# A nanobody against cytochrome c from Vibrionales

The target is cytochrome c from Vibrionales: MKKLTIALLVALPAFASAQSSQDIIDTRQHSFSSIENKAEQLEEVLDKDKPDWTEVVTISEELAQHSTQLRALFPEGSSENSKAKKAIWEKPEKFNQLMMEMDQGFKDLYQASKRQDISAAKNGLEQAQDTCNSCHRSYRSRW

The starting binder is a nanobody, numbered sequentially like the target: QVQLVESGGGLVQPGRSLRLSCAASGYTVSRAFNAWYRQAPGKQRELVASILINGLTLYADSVKGRFTISRDNGKNTVYLQMNSLKPEDTAVYYCNVSFDDYWGQGTQVTVSS

Predicted complex (target, then binder):
């Protein structure tokens, strides 16, 4: 008997700290909503003649935290009761690439905000939002 | 500026336990995404465990049931409890908030008979 035959199928056993699929779905939906709201808020802050860099750093940190955790929030078995298209799990490569690009855009934004680099901050935010819009059109069911 | 300092590593025999600590400054752990990574010689860093903004925890398949991530908000510290250690767990362990490219020295864990 080969001991490794079950390694890829070990998703069945519940551990004491296991979270429900609904908790994961709720968490990723909250993260996307937070990203949308905070990115819009940050656009307004960055468009001011004198941006409040404390606020830019704070909002950009929050954006990067959400985008980073989102990359872990699409495990197998989390598609039920979800607005996400099955293609995310059936052909994950393009979706994961878009999520990485969004996350990189927000990370670049955060780093630029710490050095008060307005041009780099706007570029990072634009990259992240363009990727988010692309992902939303491609992988989210209509309501 | 964010600063993360890892500690608690060491040399242990297989089957033993270690608890790693990550003390944070310039960063509040209580409502943030936190993660533990590890890097073995000649390998890429890999995500081991994470605690999400809302407190939910996720684990790599290789450590599920053996490792537990937690945080203590009063000490602004994240922990990794590592039980039933195996030689394959030998690595430098880092804590990180993945939106920041700061990677300190880490803490070495060596599991050897």
């Amino acid at each position: 008997m080969k001991k490794l035959t079950i390694a890829l199928l070990v998703a069945l056993p519940a551990f004491a700290s296991a979270q429900s699929s609904q908790d994961i779905i709720d968490t990723r939906q909250h993260s996307f909503s937070s990203i949308e709201n905070k990115a819009e808020q940050l656009e307004e802050v960055l468009d001011k003649d004198k941006p409040d860099w404390t606020e830019v750093v704070t909002i950009s940190e929050e954006l990067a935290q959400h985008s980073t955790q989102l990359r872990a929030l699409f495990p197998e078995g989390s598609s039920e009761n979800s607005k996400a298209k099955k293609a995310i799990w059936e052909k994950p490569e393009k979706f994961n690439q878009l999520m990485m690009e969004m996350d990189q855009g927000f990370k670049d934004l955060y780093q630029a905000s710490k050095r008060q680099d307005i041009s780099a901050a706007k570029n990072g935010l634009e990259q992240a939002q363009d990727t988010c819009n692309s992902c939303h059109r491609s992988y989210r069911s209509r309501w | 500026q964010v600063q993360l300092v890892e500690s608690g590593g060491g040399l242990v025999q297989p089957g033993r336990s270690l608890r790693l600590s990550c003390a944070a400054s310039g960063y509040t752990v209580s409502r943030a995404f936190n993660a533990w990574y590890r890097q073995a010689p000649g390998k890429q860093r890999e995500l081991v465990a994470s605690i999400l903004i809302n407190g939910l925890t996720l684990y790599a398949d290789s450590v599920k049931g053996r490792f537990t991530i937690s945080r203590d908000n009063g000490k602004n510290t994240v922990y990794l409890q590592m039980n039933s250690l195996k030689p394959e767990d030998t690595a430098v362990y880092y804590c990180n908030v993945s939106f920041d490219d700061y990677w300190g020295q880490g803490t070495q864990v060596t599991v050897s008979s």

All structures and effects on binding are computed predictions, presumably reasonable guesses, and none has been measured.

## The helical face around target Q65

In trial 1, A32→P in the binder's CDR1 is predicted to be unfavorable for binding compared with the starting design, our reference. Alanine only grazes target Q65, whereas proline rests against it. Elsewhere, binder L56 leaves target Q19, and binder D100 loses its salt bridge to target K114. Proline restricts the backbone, so it may gain local contact at the expense of the wider fit.

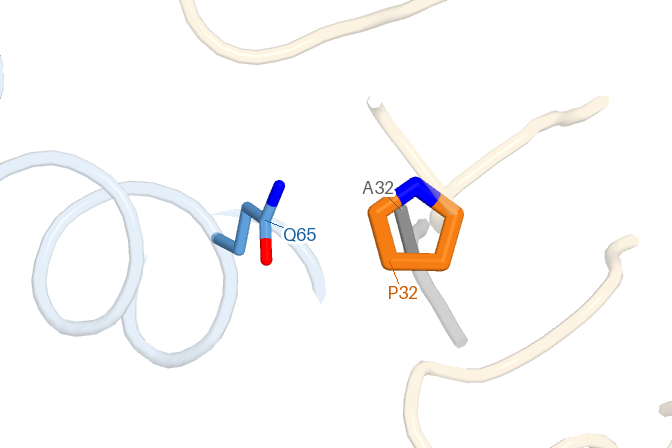
A32→P beside target Q65, with the old side chain in gray, the new one in orange and target residues in blue. Only one of the repeated predictions is pictured each time, with dashes for its possible hydrogen bonds; the text counts only contacts that most of the models share.

Applied to the reference in trial 2, I53→F + F99→S is expected to disfavor binding. In CDR2, I53 lies against target Q65, H66 and Q69, with a backbone hydrogen bond to Q69. Phenylalanine gives up that bond and the Q65 contact. In CDR3, F99 spans target E61, A64, Q65 and Y110, of which the small serine reaches only Q65. Either swap could account for the result.

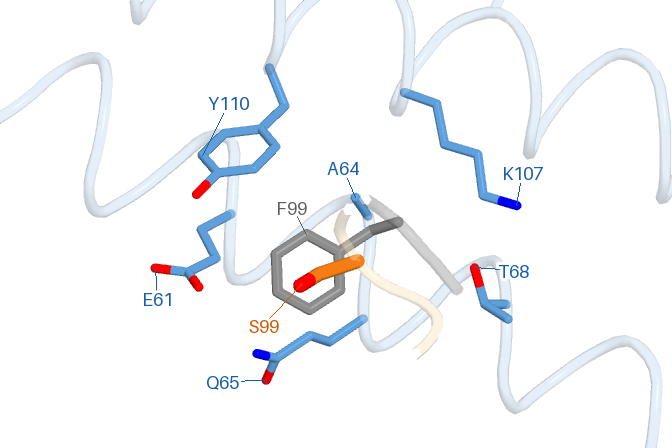
F99→S with target E61, A64, Q65, T68, K107 and Y110.

Trial 3 makes the CDR1 swap F33→A, which weakens predicted binding. The phenyl ring covers target T68 and Q69, but alanine scarcely reaches Q69. Binder D61 also comes near the like charge of target E76, and binder L56 leaves target Q19. Even polar residues have carbon surfaces that a ring can bury, and uncovering them is a likely cost.

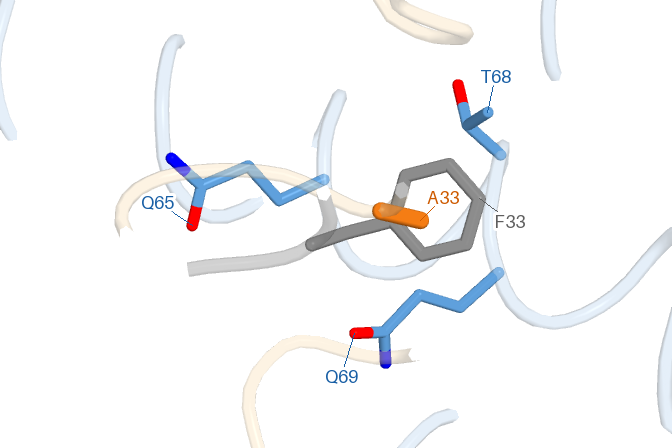
F33→A with target Q65, T68 and Q69.

In trial 4, the binder is altered by S98→H in CDR3, and its modelled grip stays about as it was. Serine touches target T68 and makes a backbone hydrogen bond to target K107. Histidine instead hydrogen-bonds to target E61 and leans on Y110, while binder F99 picks up T68 and K107. The exchange appears roughly even, and the starting design remains the reference.

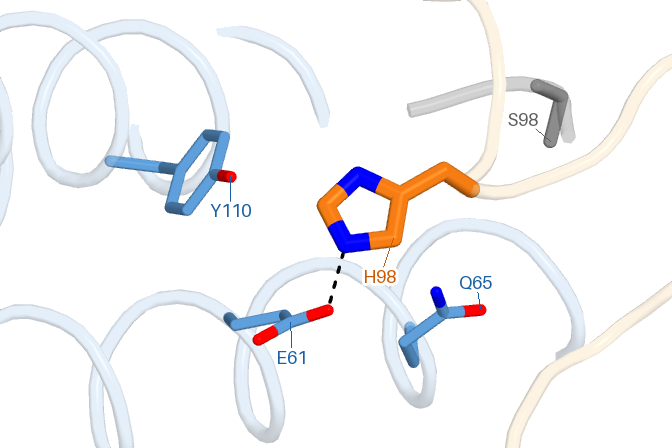
S98→H with target E61, Q65 and Y110, the old binder laid onto the new pose.

## CDR2 near target D23

When introduced in trial 5, L56→H + T57→S impairs predicted binding. Binder L56 sits against target Q19 and D23, and binder T57 brushes target S17 and Q19. Neither replacement keeps a stable contact. The pose shifts, and although binder S98 gains a backbone hydrogen bond to target T68, binder N54 loses its hydrogen bond to target T27 and binder D100 its salt bridge to target K114. The effects of the two swaps cannot be separated.

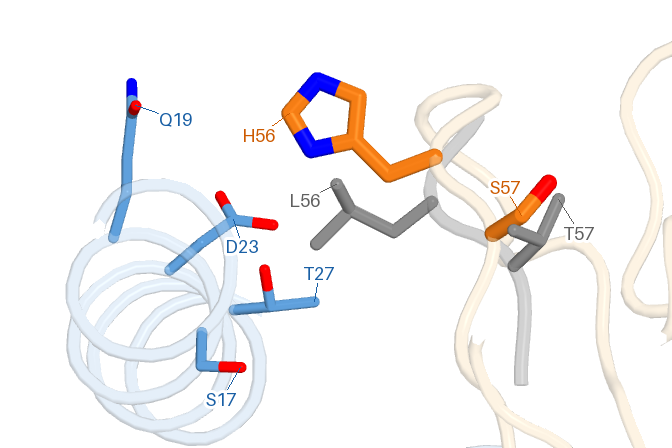
L56→H + T57→S with target S17, Q19, D23 and T27.

In trial 6, L56→Y is predicted to be strongly unfavorable for binding. The model cannot place this variant reliably on the target, so there are no new contacts to interpret. One possibility is that a long, rigid ring fits poorly where leucine meets target Q19 and D23. The reference keeps L56.

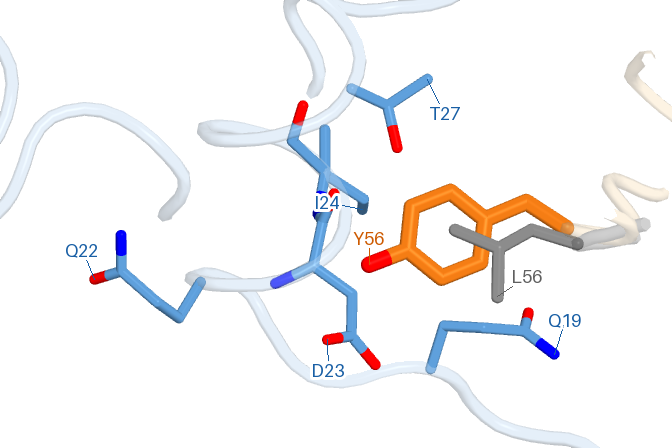
L56→Y with target Q19, Q22, D23, I24 and T27, the variant laid onto the earlier design's pose.

## CDR3 and CDR2 around target T68 and Q69

Applied to the reference in trial 7, S98→P is expected to favor binding. Proline keeps serine's contact with target T68 and adds target Q65, while the backbone hydrogen bond moves from target K107 to T68. Its ring may hold CDR3 in a shape that suits the helix. The gain comes even though binder L56 leaves target Q19 and the salt bridge from binder D100 to target K114 breaks. This variant becomes the reference.

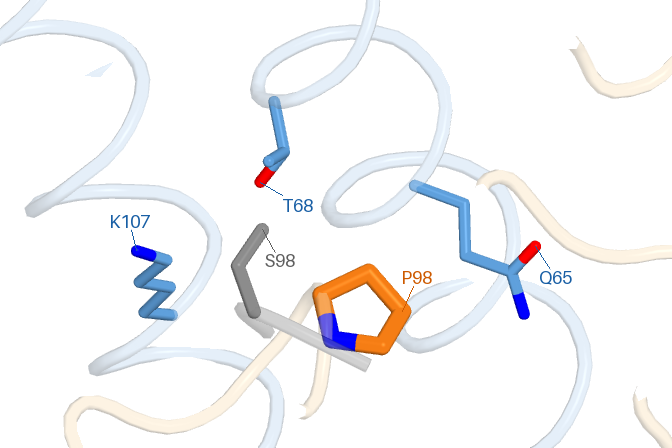
S98→P with target Q65, T68 and K107.

Trial 8 makes the CDR2 swap L52→I, which weakens predicted binding. Both isomers touch target Q69 and L73, so the visible differences lie elsewhere. Binder F33 loses target A72, and binder P98 loses its Q65 contact and its bond to T68. New polar links, from binder R31 to target Q65 and from binder D100 to target Q111 and K114, seem not to compensate. Branching closer to the backbone may subtly change how the binder sits.

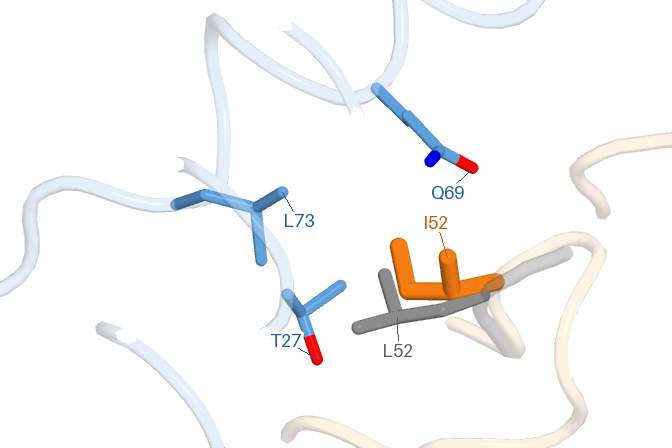
L52→I with target T27, Q69 and L73.

In trial 9, the binder is altered by L52→F, and its modelled grip tightens. Phenylalanine retains target Q69 and L73 and extends to A72, although binder L58 eases away from A72 and binder P98 from Q65. Target A72 and L73 offer a nonpolar patch, which a flat ring plausibly covers better than leucine or isoleucine. The reference now carries F52 and P98.

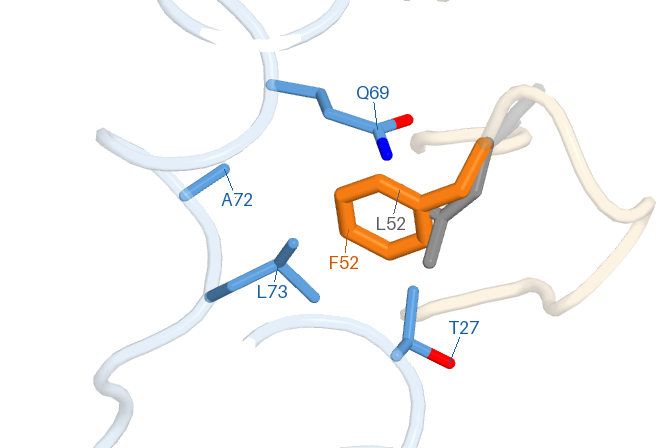
L52→F with target T27, Q69, A72 and L73.

When introduced in trial 10, F99→Y has little effect on predicted binding. In the reference, the ring lies against target A64, Q65 and Y110. Tyrosine keeps Q65 and Y110 and trades A64 for contact and a hydrogen bond with target E61. A polar group must shed water to form such a bond, which may explain why there is no net gain. F99 stays.

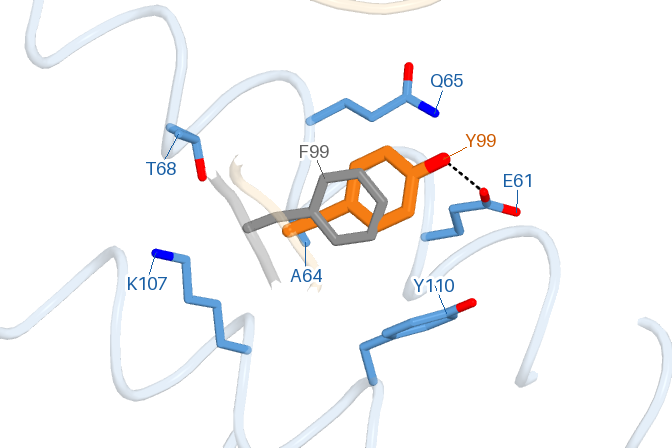
F99→Y with target E61, A64, Q65, T68, K107 and Y110.

## The CDR2 flank and CDR1 position 33

In trial 11, L56→R is predicted to be unfavorable for binding. Leucine now nestles against target D23 and I24. Arginine forms a salt bridge with D23 but loses I24, while binder F52 gains target T27. An exposed charge pair often yields little in water. Taken with the histidine and tyrosine variants, this suggests that the site prefers a compact, nonpolar side chain.

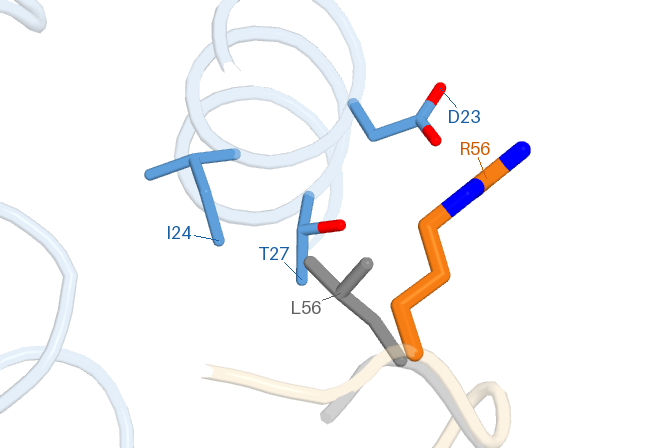
L56→R with target D23, I24 and T27.

Applied to the reference in trial 12, F33→T + D101→I is expected to disfavor binding strongly. Binder F33 covers target T68, Q69 and A72 and makes a backbone hydrogen bond to Q65. Threonine keeps only Q69, to which it hydrogen-bonds. In CDR3, a glancing contact between D101 and target K107 gives way to an equally faint one between isoleucine and target Q111.

Binder I53 also loses target Q65, H66 and its bond to Q69. Binder F99 gains a backbone bond to target K107, and binder D100 pairs with target R71 but approaches the like charge of target D103. Shrinking position 33 is a plausible cause, given the alanine result, but neither swap is isolated.

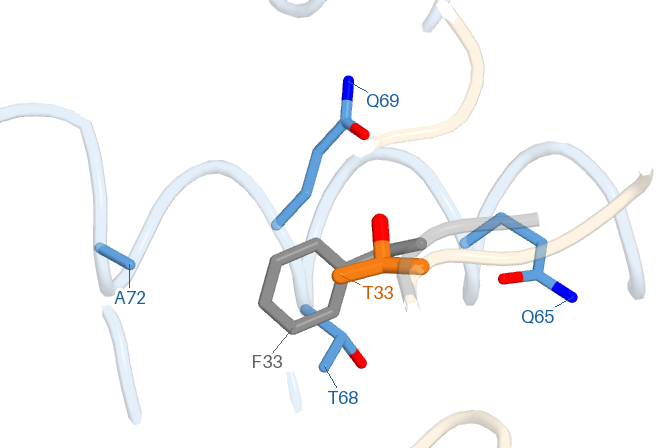
F33→T with target Q65, T68, Q69 and A72.

Trial 13 makes the CDR1 swap F33→M, which leaves predicted binding about as it is. Of phenylalanine's partners, methionine retains only target Q69, and binder P98 also slips off target T68. The contacts do not explain this tolerance, though methionine preserves nonpolar bulk that alanine and threonine lack. The reference is unchanged.

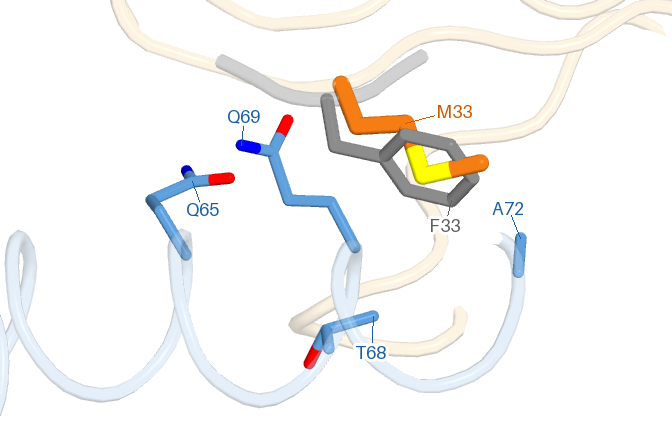
F33→M with target Q65, T68, Q69 and A72.

In trial 14, the binder is altered by L58→A in CDR2, and its modelled grip is much the same. Leucine only skims target I24, A72 and P75. Alanine still skims I24, and binder P98 regains target Q65. A side chain so loosely engaged probably has little to lose by shortening. L58 is retained.

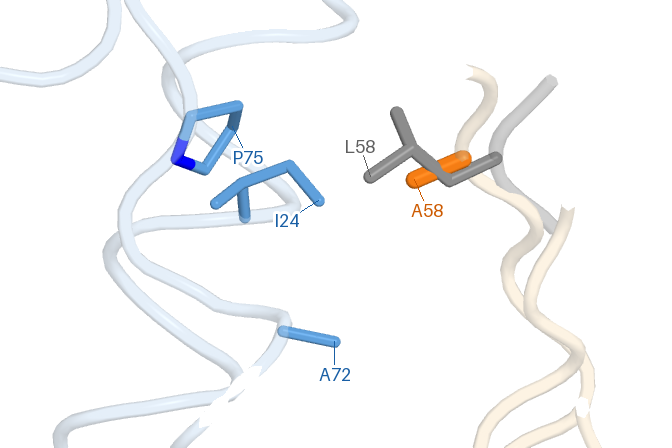
L58→A with target I24, A72 and P75.

## CDR1 and CDR3 between target Q65 and Y110

When introduced in trial 15, F33→Y improves predicted binding. Tyrosine preserves the backbone hydrogen bond to target Q65 and the contacts with T68 and Q69, but loses A72. Its hydroxyl has no evident partner on the target, so the contacts leave the gain unexplained. A ring with a polar tip may simply suit this partly polar surface. Y33 joins the reference.

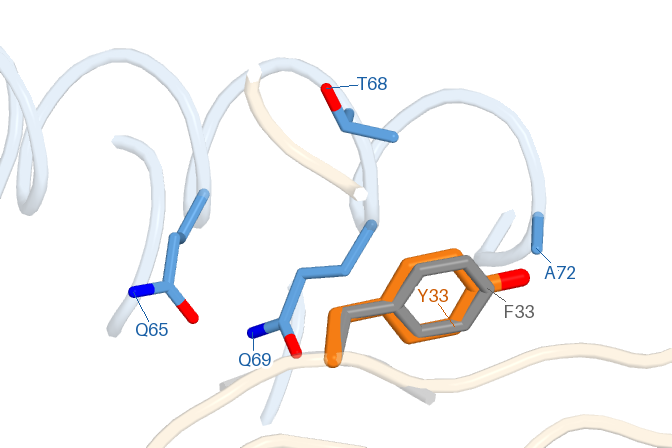
F33→Y with target Q65, T68, Q69 and A72.

In trial 16, R31→N + D100→L is predicted to be favorable for binding. In CDR1, arginine just reaches target Q65, and asparagine makes no lasting contact. In CDR3, aspartate's hydrogen bond to target Q111 is replaced by leucine lying against target Y110. Binder L56 gains target T27 and binder F99 gains T68, while binder P98 releases T68 and binder L58 leaves target P75. Leucine against an aromatic ring is an appealing explanation, but the credit belongs to the pair, and both enter the reference.

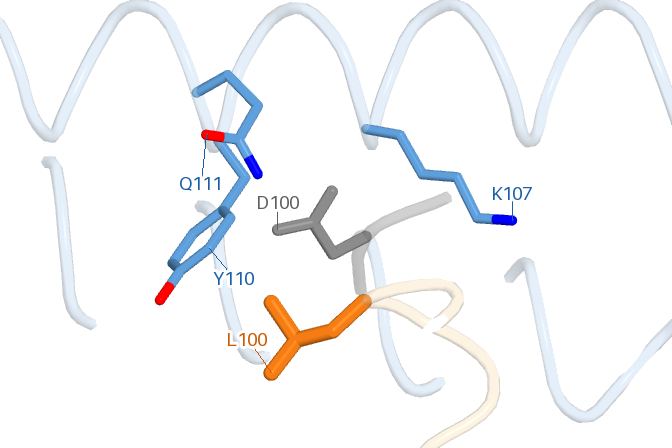
D100→L with target K107, Y110 and Q111.

Applied to the reference in trial 17, F99→E is expected to disfavor binding strongly. Phenylalanine spans target E61, A64, Q65, T68 and Y110, whereas the glutamate variant yields no trustworthy pose. The swap removes a broad ring and would put a negative charge near target E61, both likely costs. F99 is kept.

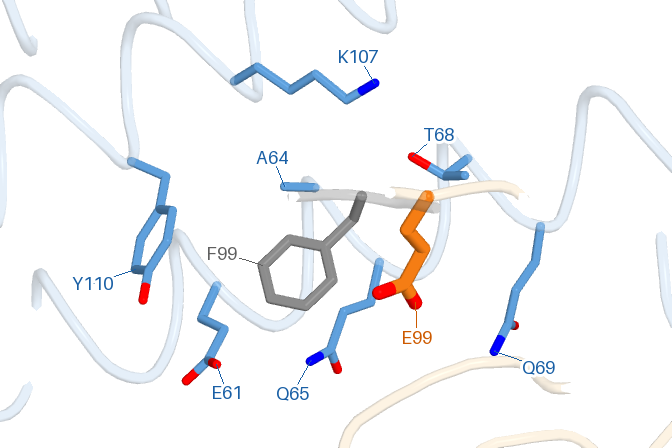
F99→E with target E61, A64, Q65, T68, Q69, K107 and Y110.

## What the target wants from a binder

The best design comes from trial 16 and carries R31→N + F33→Y + L52→F + S98→P + D100→L. It is predicted to bind far better than the start, with a confidently modelled interface.

Its sequence is: QVQLVESGGGLVQPGRSLRLSCAASGYTVSNAYNAWYRQAPGKQRELVASIFINGLTLYADSVKGRFTISRDNGKNTVYLQMNSLKPEDTAVYYCNVPFLDYWGQGTQVTVSS

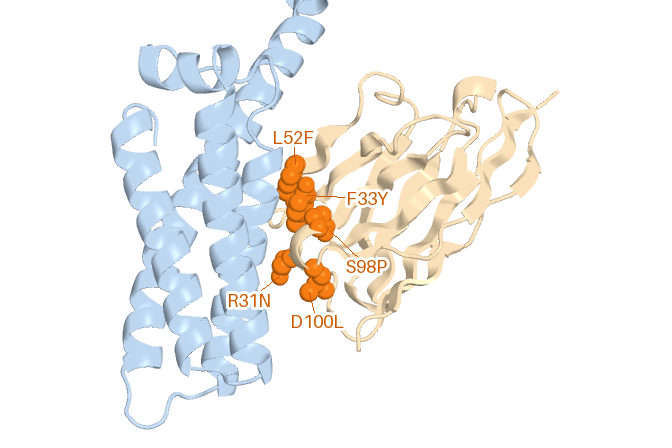
The whole final complex, with the target in pale blue, the binder in pale orange and side chains that differ from the start as orange spheres.

The predictions favor broad side chains laid over the target helix from E61 to A72 and the adjoining L73. Binder position 33 needs bulk over target T68 and Q69, with tyrosine best and phenylalanine or methionine acceptable. Position 52 does best with phenylalanine against target Q69, A72 and L73. Position 99 favors an aromatic ring between target Q65 and Y110. Binder I53, against target Q65, H66 and Q69, and binder N54, bonded to target T27, persist in the best design, though neither is tested alone.

Around this core, the predictions favor leucine at binder position 56, against target D23, I24 and T27, and proline at 98, perhaps for loop shape. Binder L100 against target Y110 is supported only together with N31. Binder D101 ends in a salt bridge with target K107, and position 58 appears tolerant of a smaller side chain.

The predictions argue against proline at binder position 32, small residues at 33, isoleucine at 52, tyrosine or arginine at 56, and glutamate at 99. Added salt bridges and hydrogen bonds do not reliably help, and close-fitting, largely nonpolar side chains are the better guide on this surface.